# Interface swaps in a minibinder against a DUF86 domain-containing protein

A methionine flanked by two isoleucines and a phenylalanine marked the site on the target, a DUF86 domain-containing protein, where a 63-residue minibinder was modelled. All structures were predictions, and every effect on binding was computed from them, not measured.

Target sequence: MEEGLIKITPNKEKAKSILKMVENTLDMIRIIDVSKFSSNITKEYYEIIRELISIVLLLDGYKTIGEGAHKKLIEYLESNYNQFGNYEILLIDDLRKIRNKIAYDGFFVKEEYIQRNLEDIQKIISKLKEIISKRIYKLD

Starting binder sequence: MLSPEEERALRLFARFARQYAELAEAADPDDPDDRERLDSFSSFFAQLYEAVLRNGPDAVLAR

Structure prediction before any mutation:
Amino acid sequence: MEEGLIKITPNKEKAKSILKMVENTLDMIRIIDVSKFSSNITKEYYEIIRELISIVLLLDGYKTIGEGAHKKLIEYLESNYNQFGNYEILLIDDLRKIRNKIAYDGFFVKEEYIQRNLEDIQKIISKLKEIISKRIYKLD
Amino acid sequence: MLSPEEERALRLFARFARQYAELAEAADPDDPDDRERLDSFSSFFAQLYEAVLRNGPDAVLAR
């Protein structure tokens, strides 16, 4: 019994579409001046990670709903995918909290936050993309 | 005429506009996740586009 988790039909075409959007967003971030857009870029890294986790759930046949749907995505990842260590889960949750502060309070994120965390963020994204790629392409 | 930087920015924005249109056509208006995705995407795009219009591509492009 998983509250806020509903069973859905997996949809590879939707997964591919969202993944294409994620790839385009990553390409854009690489050419944007992080010193001028640090809060936006931090928010976008969280959105990329959230969408990738959503694809993992979608491919597993699930979707989160209701209050706290973003946090439930992170909890699902923690519970079902042990390749993510405790510190990686905490970083994703920290990004979720920061994204909420940006969206509702106009919170400013210094470039130094990205500098400190970028390598770990990129590693999380890479792990998620690898899980998704194996599922979408069936790995012959 | 257009500088190389202006051309790069325009090609990038054309790519974003195409992606937005594809997402909007595929979106289920009753799915809050689809609505949130479109909102987040358009908000980011709009802020970058306004910065380019106001200050040129150097306002947004990395060195």

That methionine, target Met28, formed a nonpolar patch with Ile31, Ile32 and Phe37. The binder covered it with Leu12 and Phe16 from helix 1, Phe44 and Leu48 from helix 2, and its C-terminal loop. Target Met21 provided a second packing surface, and salt bridges lined the margins. Each variant was built on the running best and compared with it.

Variant 1. The helix 2 swaps p.Glu36Lys+p.Gln47Glu were predicted to diminish binding. Binder Glu36 had made a salt bridge with target Arg99 and a hydrogen bond to His70, whereas lysine found no steady partner, perhaps because the arginine repelled it. Binder position 47 kept its hydrogen bond to target Asn40, but binder Ser40 lost its bond to target Lys43.

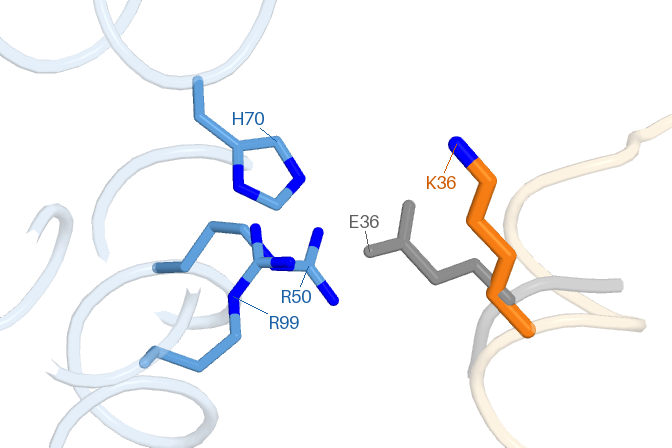
The p.Glu36Lys swap, with the old side chain in gray, the new one in orange, and target Arg50, His70 and Arg99 in blue. Dashes in these pictures mark polar contacts in a single prediction; a bond that most other predictions lack is treated as absent in the text.

Variant 2. With p.Leu48Phe+p.Ala59Gly, predicted binding was essentially unchanged. On helix 2, Leu48 had touched target Ile32 and Phe37, while the larger ring retained only Ile32. In the binder loop, Gly59 gained a backbone hydrogen bond to target Lys36, possibly offsetting the loss. Neither swap was kept.

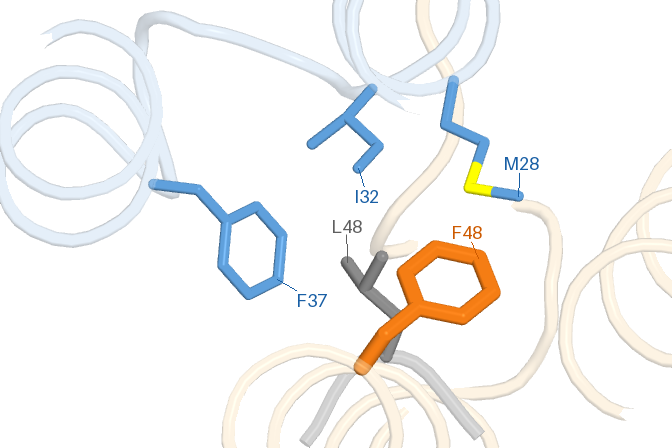
The p.Leu48Phe swap beside target Met28, Ile32 and Phe37.

Variant 3. The pair p.Glu36Asp+p.Arg37Asp had little effect on predicted stability and was set aside. The shorter binder Asp36 no longer reached target His70 or Arg99. Binder Arg37 had lain against target Ile18 and Met21 and paired with Glu51; aspartate instead put a like charge beside that glutamate. It also removed a positive charge from near target Lys14, but the contacts did not fully explain the tolerance.

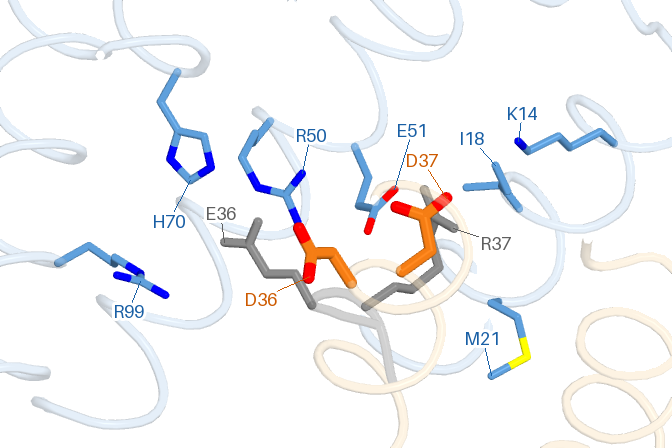
The p.Glu36Asp+p.Arg37Asp swaps with target Lys14, Ile18, Met21, Glu51, His70 and Arg99.

Variant 4. Introducing p.Phe44Ile+p.Leu48Pro was predicted neither to stabilize nor to destabilize the complex appreciably. Binder Phe44 had spanned target Met28, Ile32, Asn40 and Glu44, of which isoleucine reached only the last. Binder Pro48 still met target Ile32 and Phe37, although proline usually strains a helix. Binder Phe13 gained contact with target Met28, which may have compensated. The starting design remained the running best.

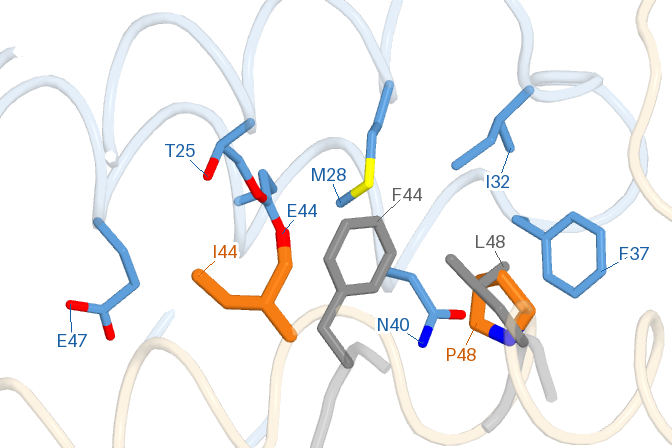
The p.Phe44Ile+p.Leu48Pro swaps with target Met28, Ile32, Phe37, Asn40 and Glu44.

Variant 5. Together, p.Gln19Leu+p.Ala62Pro were predicted to destabilize the complex. On helix 1, Leu19 traded a hydrogen bond to target Asn24 for packing across Met21, Asn24 and Met28. In the binder loop, Pro62, which has no amide hydrogen, lost alanine's backbone bond to target Ile31. Salt bridges to target Lys14, Asp27 and Lys63 also disappeared. Either swap could have been responsible.

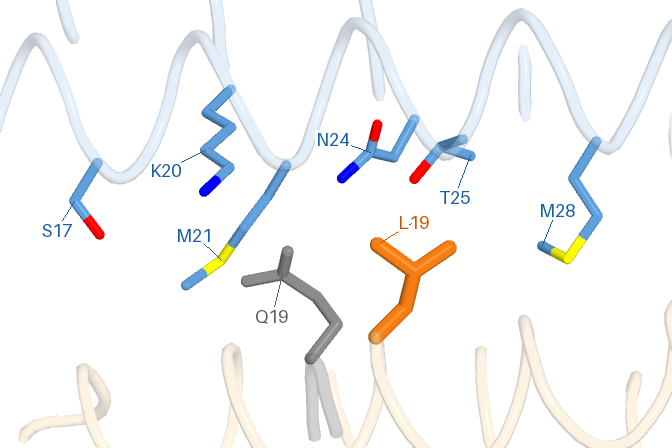
The p.Gln19Leu swap among target Lys20, Met21, Asn24 and Met28.

Variant 6. The helix 2 swaps p.Gln47Ala+p.Ala51Glu were predicted to boost binding, and both entered the running best. Binder Ala47 gave up the hydrogen bond to target Asn40. Binder Glu51 preserved alanine's contact with target Phe37 and added a salt bridge to target Lys36. That charge pair plausibly helped, as might the new packing of binder Leu12 and Phe16 against target Ile32.

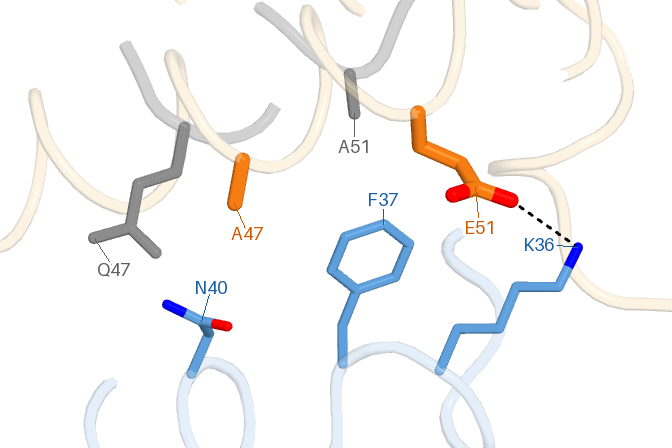
The p.Gln47Ala+p.Ala51Glu swaps with target Lys36, Phe37 and Asn40.

Variant 7. Predicted binding held about level with p.Leu12Tyr+p.Phe41Arg, which was not carried forward. The binder shifted, and its Tyr12 touched only target Met28, where leucine had also covered Ile31 and Ile32. Binder position 41 left target Met28 and, as arginine, formed salt bridges with target Glu44 and Glu51. Charge pairing may have balanced the lost nonpolar contact.

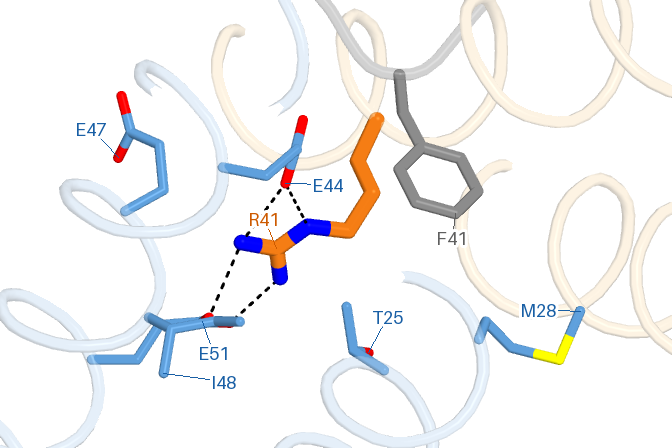
The p.Phe41Arg swap with target Thr25, Met28, Glu44 and Glu51.

Variant 8. On helix 1, p.Ala9Phe+p.Leu12Ile was predicted to stabilize the complex greatly, and became the running best. Binder Ala9 had lacked a steady contact, but phenylalanine reached target Met28 and Ile31. Binder Ile12 held both those residues while exchanging target Ile32 for Asp27, and in the altered pose binder Arg8 also met target Ile31. Fuller burial of this patch was a likely cause, though the two swaps were not separated.

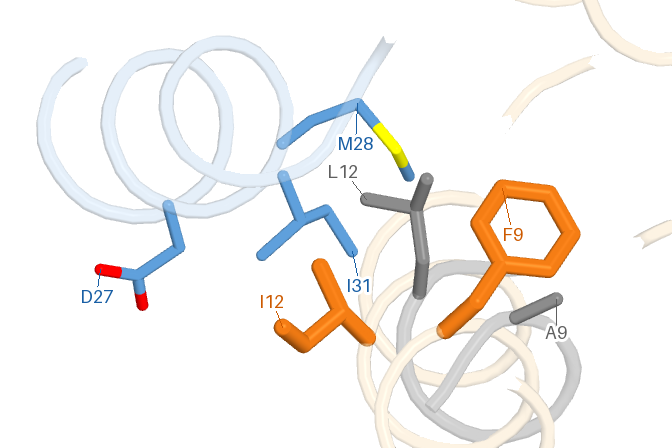
The p.Ala9Phe+p.Leu12Ile swaps with target Asp27, Met28 and Ile31, the old binder laid onto the new pose.

Variant 9. The combination p.Phe41Ser+p.Ala59Asp was predicted to diminish binding sharply. Binder Phe41 had rested on target Met21, whereas the small, polar serine bonded to target Glu44. Binder position 59 kept its backbone bond to target Lys36. The binder moved, and its residues 8, 9 and 12 each lost contacts, suggesting that the ring had helped to hold the pose.

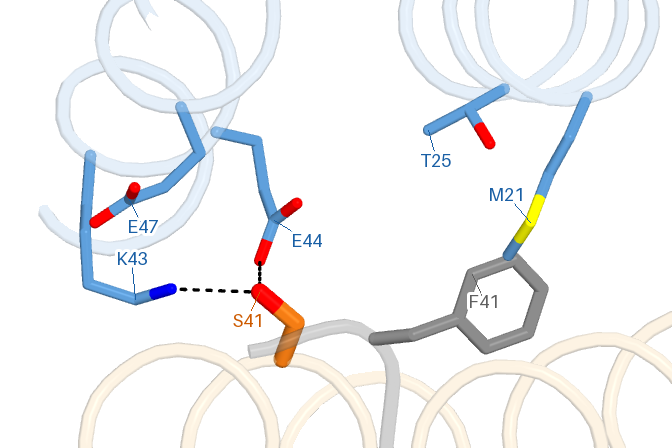
The p.Phe41Ser swap with target Met21, Thr25 and Glu44.

Variant 10. For p.Glu36Tyr+p.Phe41Met, the prediction was a strongly destabilized complex. Binder Tyr36 lay against target Arg99 and Ala103, forfeiting glutamate's salt bridge to Arg50 and hydrogen bond to His70. Binder Met41 touched target Glu44 instead of Met21. Helix 1 again lost contacts around target Met28, so a flexible nonpolar chain at binder position 41 did not preserve the pose in this pairing.

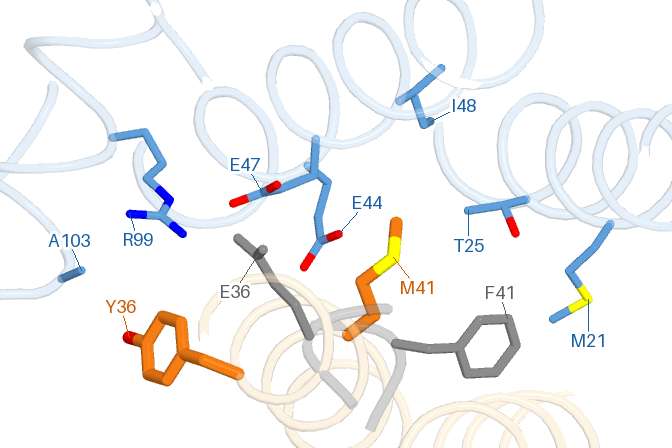
The p.Glu36Tyr+p.Phe41Met swaps with target Met21, Glu44, Arg99 and Ala103.

Variant 11. The helix 1 swaps p.Phe9Leu+p.Gln19Ser were predicted to diminish binding greatly. Binder Leu9 only grazed target Ile31, where phenylalanine had covered both it and Met28. Binder Ser19 lost glutamine's contacts with target Lys20, Met21 and Asn24, and the pose changed. Both replacements were probably too small to fill the space.

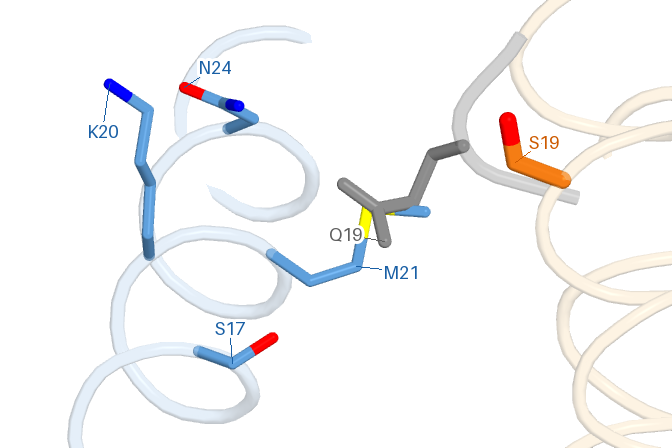
The p.Gln19Ser swap with target Ser17, Lys20, Met21 and Asn24.

Variant 12. Two serine swaps, p.Phe16Ser+p.Ala59Ser, were predicted to destabilize the complex severely. Binder Phe16 had lain across target Asn24, Thr25 and Met28, while binder Ala59 had bonded to target Lys36 through its backbone. Losing a central aromatic ring was a plausible cause, but the binder could not be placed reliably, leaving the new contacts unknown.

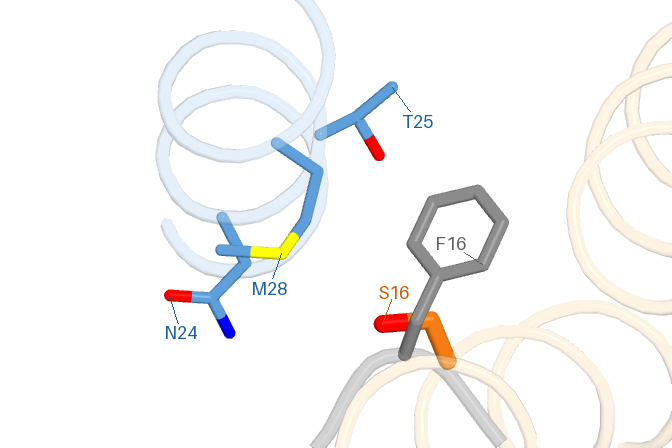
The p.Phe16Ser swap with target Asn24, Thr25 and Met28.

Variant 13. With p.Arg8Leu+p.Ala59Pro, binding was predicted to diminish steeply. Binder Arg8 had leaned on target Ile31, and the backbone of binder Ala59 had engaged target Lys36. Proline may have distorted the loop, or leucine may have lacked arginine's reach; the modelled pose was too uncertain to tell.

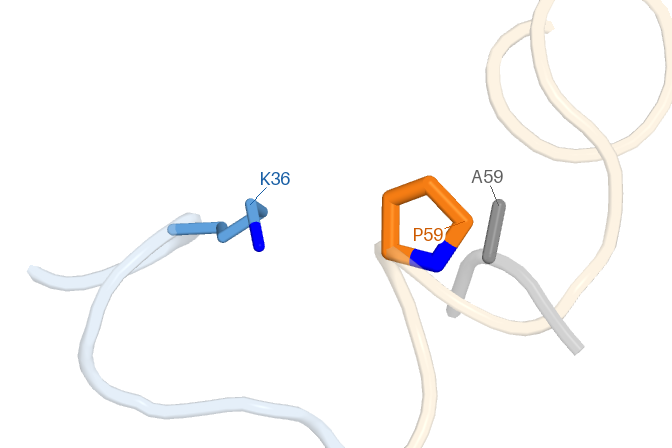
The p.Ala59Pro swap beside target Lys36.

Variant 14. The pair p.Glu22Gln+p.Leu61Val was predicted to destabilize the complex markedly. Glu22 on helix 1 had only skimmed target Lys20, and glutamine made no steady contact. Binder loop position 61 brushed target Ile31 and Asp33 both before and after. The binder shifted and its Phe9 left target Met28, but these faint local contacts did not explain why.

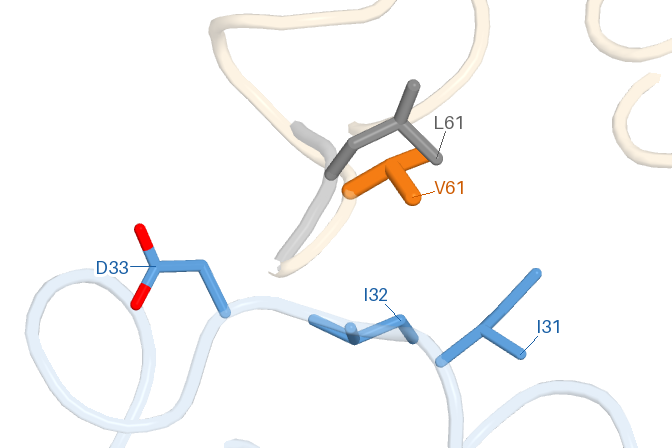
The p.Leu61Val swap with target Ile31, Ile32 and Asp33.

Variant 15. Combining p.Gln19Leu+p.Glu51Asn was predicted to boost binding, and the running best took both swaps. Binder Leu19 stayed on target Lys20 and Met21 and replaced the hydrogen bond to Asn24 with packing. Binder Asn51 retained target Phe37 without the salt bridge to Lys36, and binder Leu61 settled onto target Ile31. Leucine plausibly suited the methionine surface, in which case the outcome of variant 5 reflected its proline or its different background.

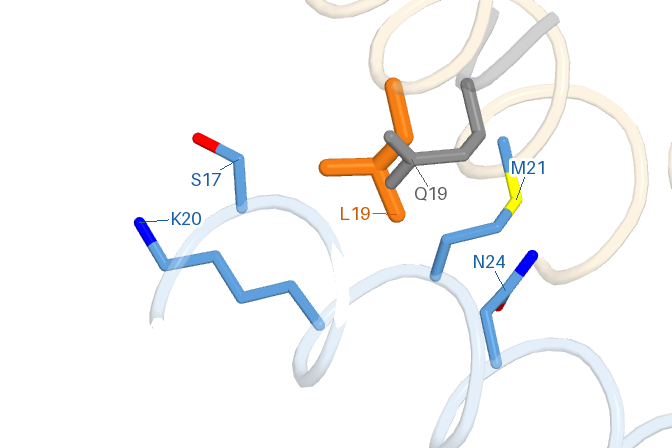
The p.Gln19Leu swap with target Ser17, Lys20, Met21 and Asn24.

Variant 16. On helix 2, p.Asp39Arg+p.Asn51Glu was predicted to diminish binding substantially. Binder position 39 had no steady target contact in either form. Binder position 51 lost target Phe37, and in the displaced pose binder Phe9 lost target Met28. Because glutamate had occupied position 51 in earlier running bests, the charge reversal at 39 or the changed background may have mattered.

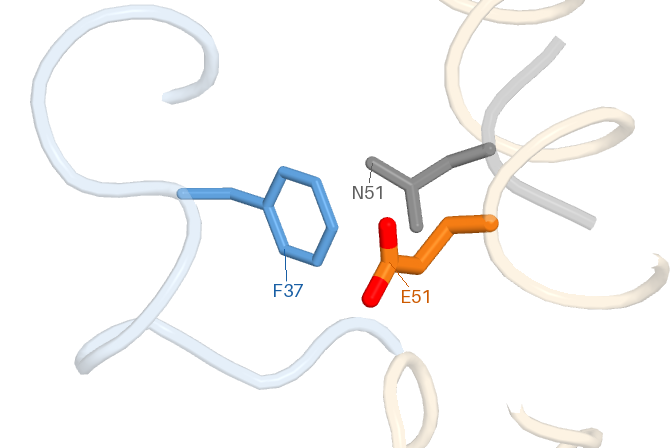
The p.Asn51Glu swap beside target Phe37.

Variant 17. The swaps p.Arg8Glu+p.Phe45Tyr were predicted to destabilize the complex greatly. Binder Arg8 had contacted target Ile31, and Phe45 on helix 2 had sat against target Thr25 and Met28. Burying a tyrosine hydroxyl there could be costly, although no dependable pose emerged to support that inference.

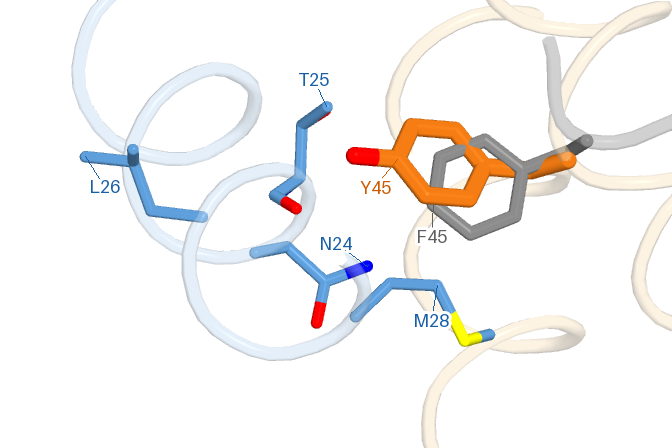
The p.Phe45Tyr swap with target Asn24, Thr25 and Met28, the variant laid onto the earlier design's pose.

Variant 18. For p.Phe16Leu+p.Ala62Val, predicted binding was much diminished. In the running best, binder Phe16 had rested on target Met21, and binder Ala62 had shared a backbone hydrogen bond with target Ile31. Leucine offered less surface and branched valine may have hindered the backbone pairing, but the new arrangement was too uncertain to interpret.

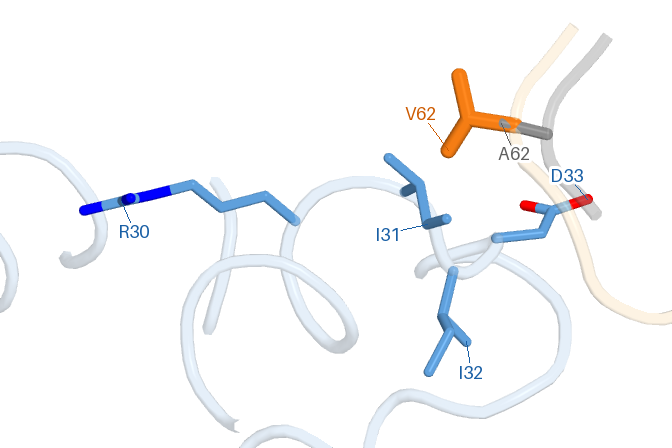
The p.Ala62Val swap with target Arg30, Ile31, Ile32 and Asp33.

Variant 19. The combination p.Phe45Tyr+p.Asn51Glu was predicted to destabilize the complex strongly. Binder Phe45 had met target Thr25 and Met28, and binder Asn51 had met target Phe37; their replacements could not be located with confidence. The resemblance to variant 17 cast suspicion on tyrosine, though p.Asn51Glu had also featured in variant 16 and neither swap was tested alone.

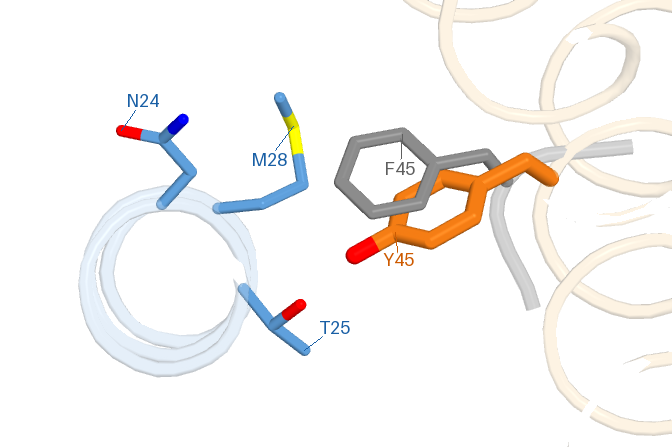
The p.Phe45Tyr swap beside target Asn24, Thr25 and Met28.

The best design overall was variant 15, which carried p.Ala9Phe+p.Leu12Ile+p.Gln19Leu+p.Gln47Ala+p.Ala51Asn and was predicted to bind far better than the starting design.

Final binder sequence: MLSPEEERFLRIFARFARLYAELAEAADPDDPDDRERLDSFSSFFAALYENVLRNGPDAVLAR

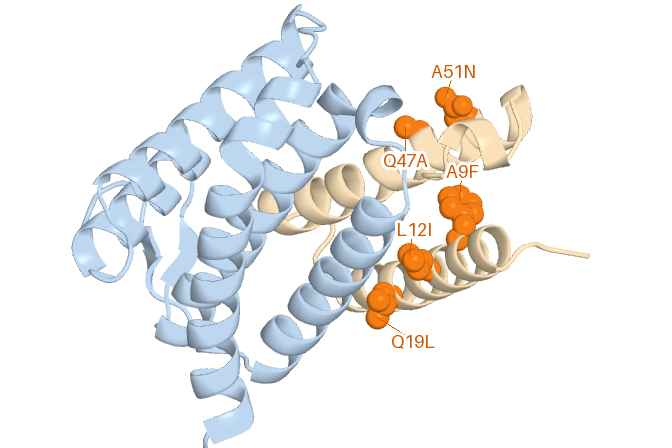
The whole final complex, with the target in pale blue, the binder in pale orange and the side chains that differ from the start as orange spheres.

The predictions favored broad nonpolar coverage of the target from Met21 through Met28 to Ile31, Ile32 and Phe37. On binder helix 1, this meant aromatic rings at 9 and 16 and aliphatic side chains at 12, 19 and 23, with the long chain of Arg8 alongside. Helix 2 contributed phenylalanines at 41, 44 and 45 and leucine at 48, although 41, 44 and 48 tolerated replacement in earlier backgrounds. Alanine sufficed at 47, and asparagine at 51 served without a salt bridge.

Around that core, the favored design matched charges: binder Arg15 and Arg37 paired with target Asp27 and Glu51, binder Asp31 and Asp34 with target Lys63 and Lys14, and binder Glu36 with target Arg50 and Arg99. Binder Val60 and Ala62 tied the loop to the target backbone at Asp33 and Ile31.

Because swaps always came in pairs, warnings about single positions remained inferences. With that limit, the predictions disfavored binders that shrank the rings at 9, 16 or 41, added a hydroxyl at 45, replaced Arg8, or placed serine at 19, lysine or tyrosine at 36, or anything larger than alanine at 59 or 62. Above all, they favored keeping helix 1 seated across target Met28 and Ile31.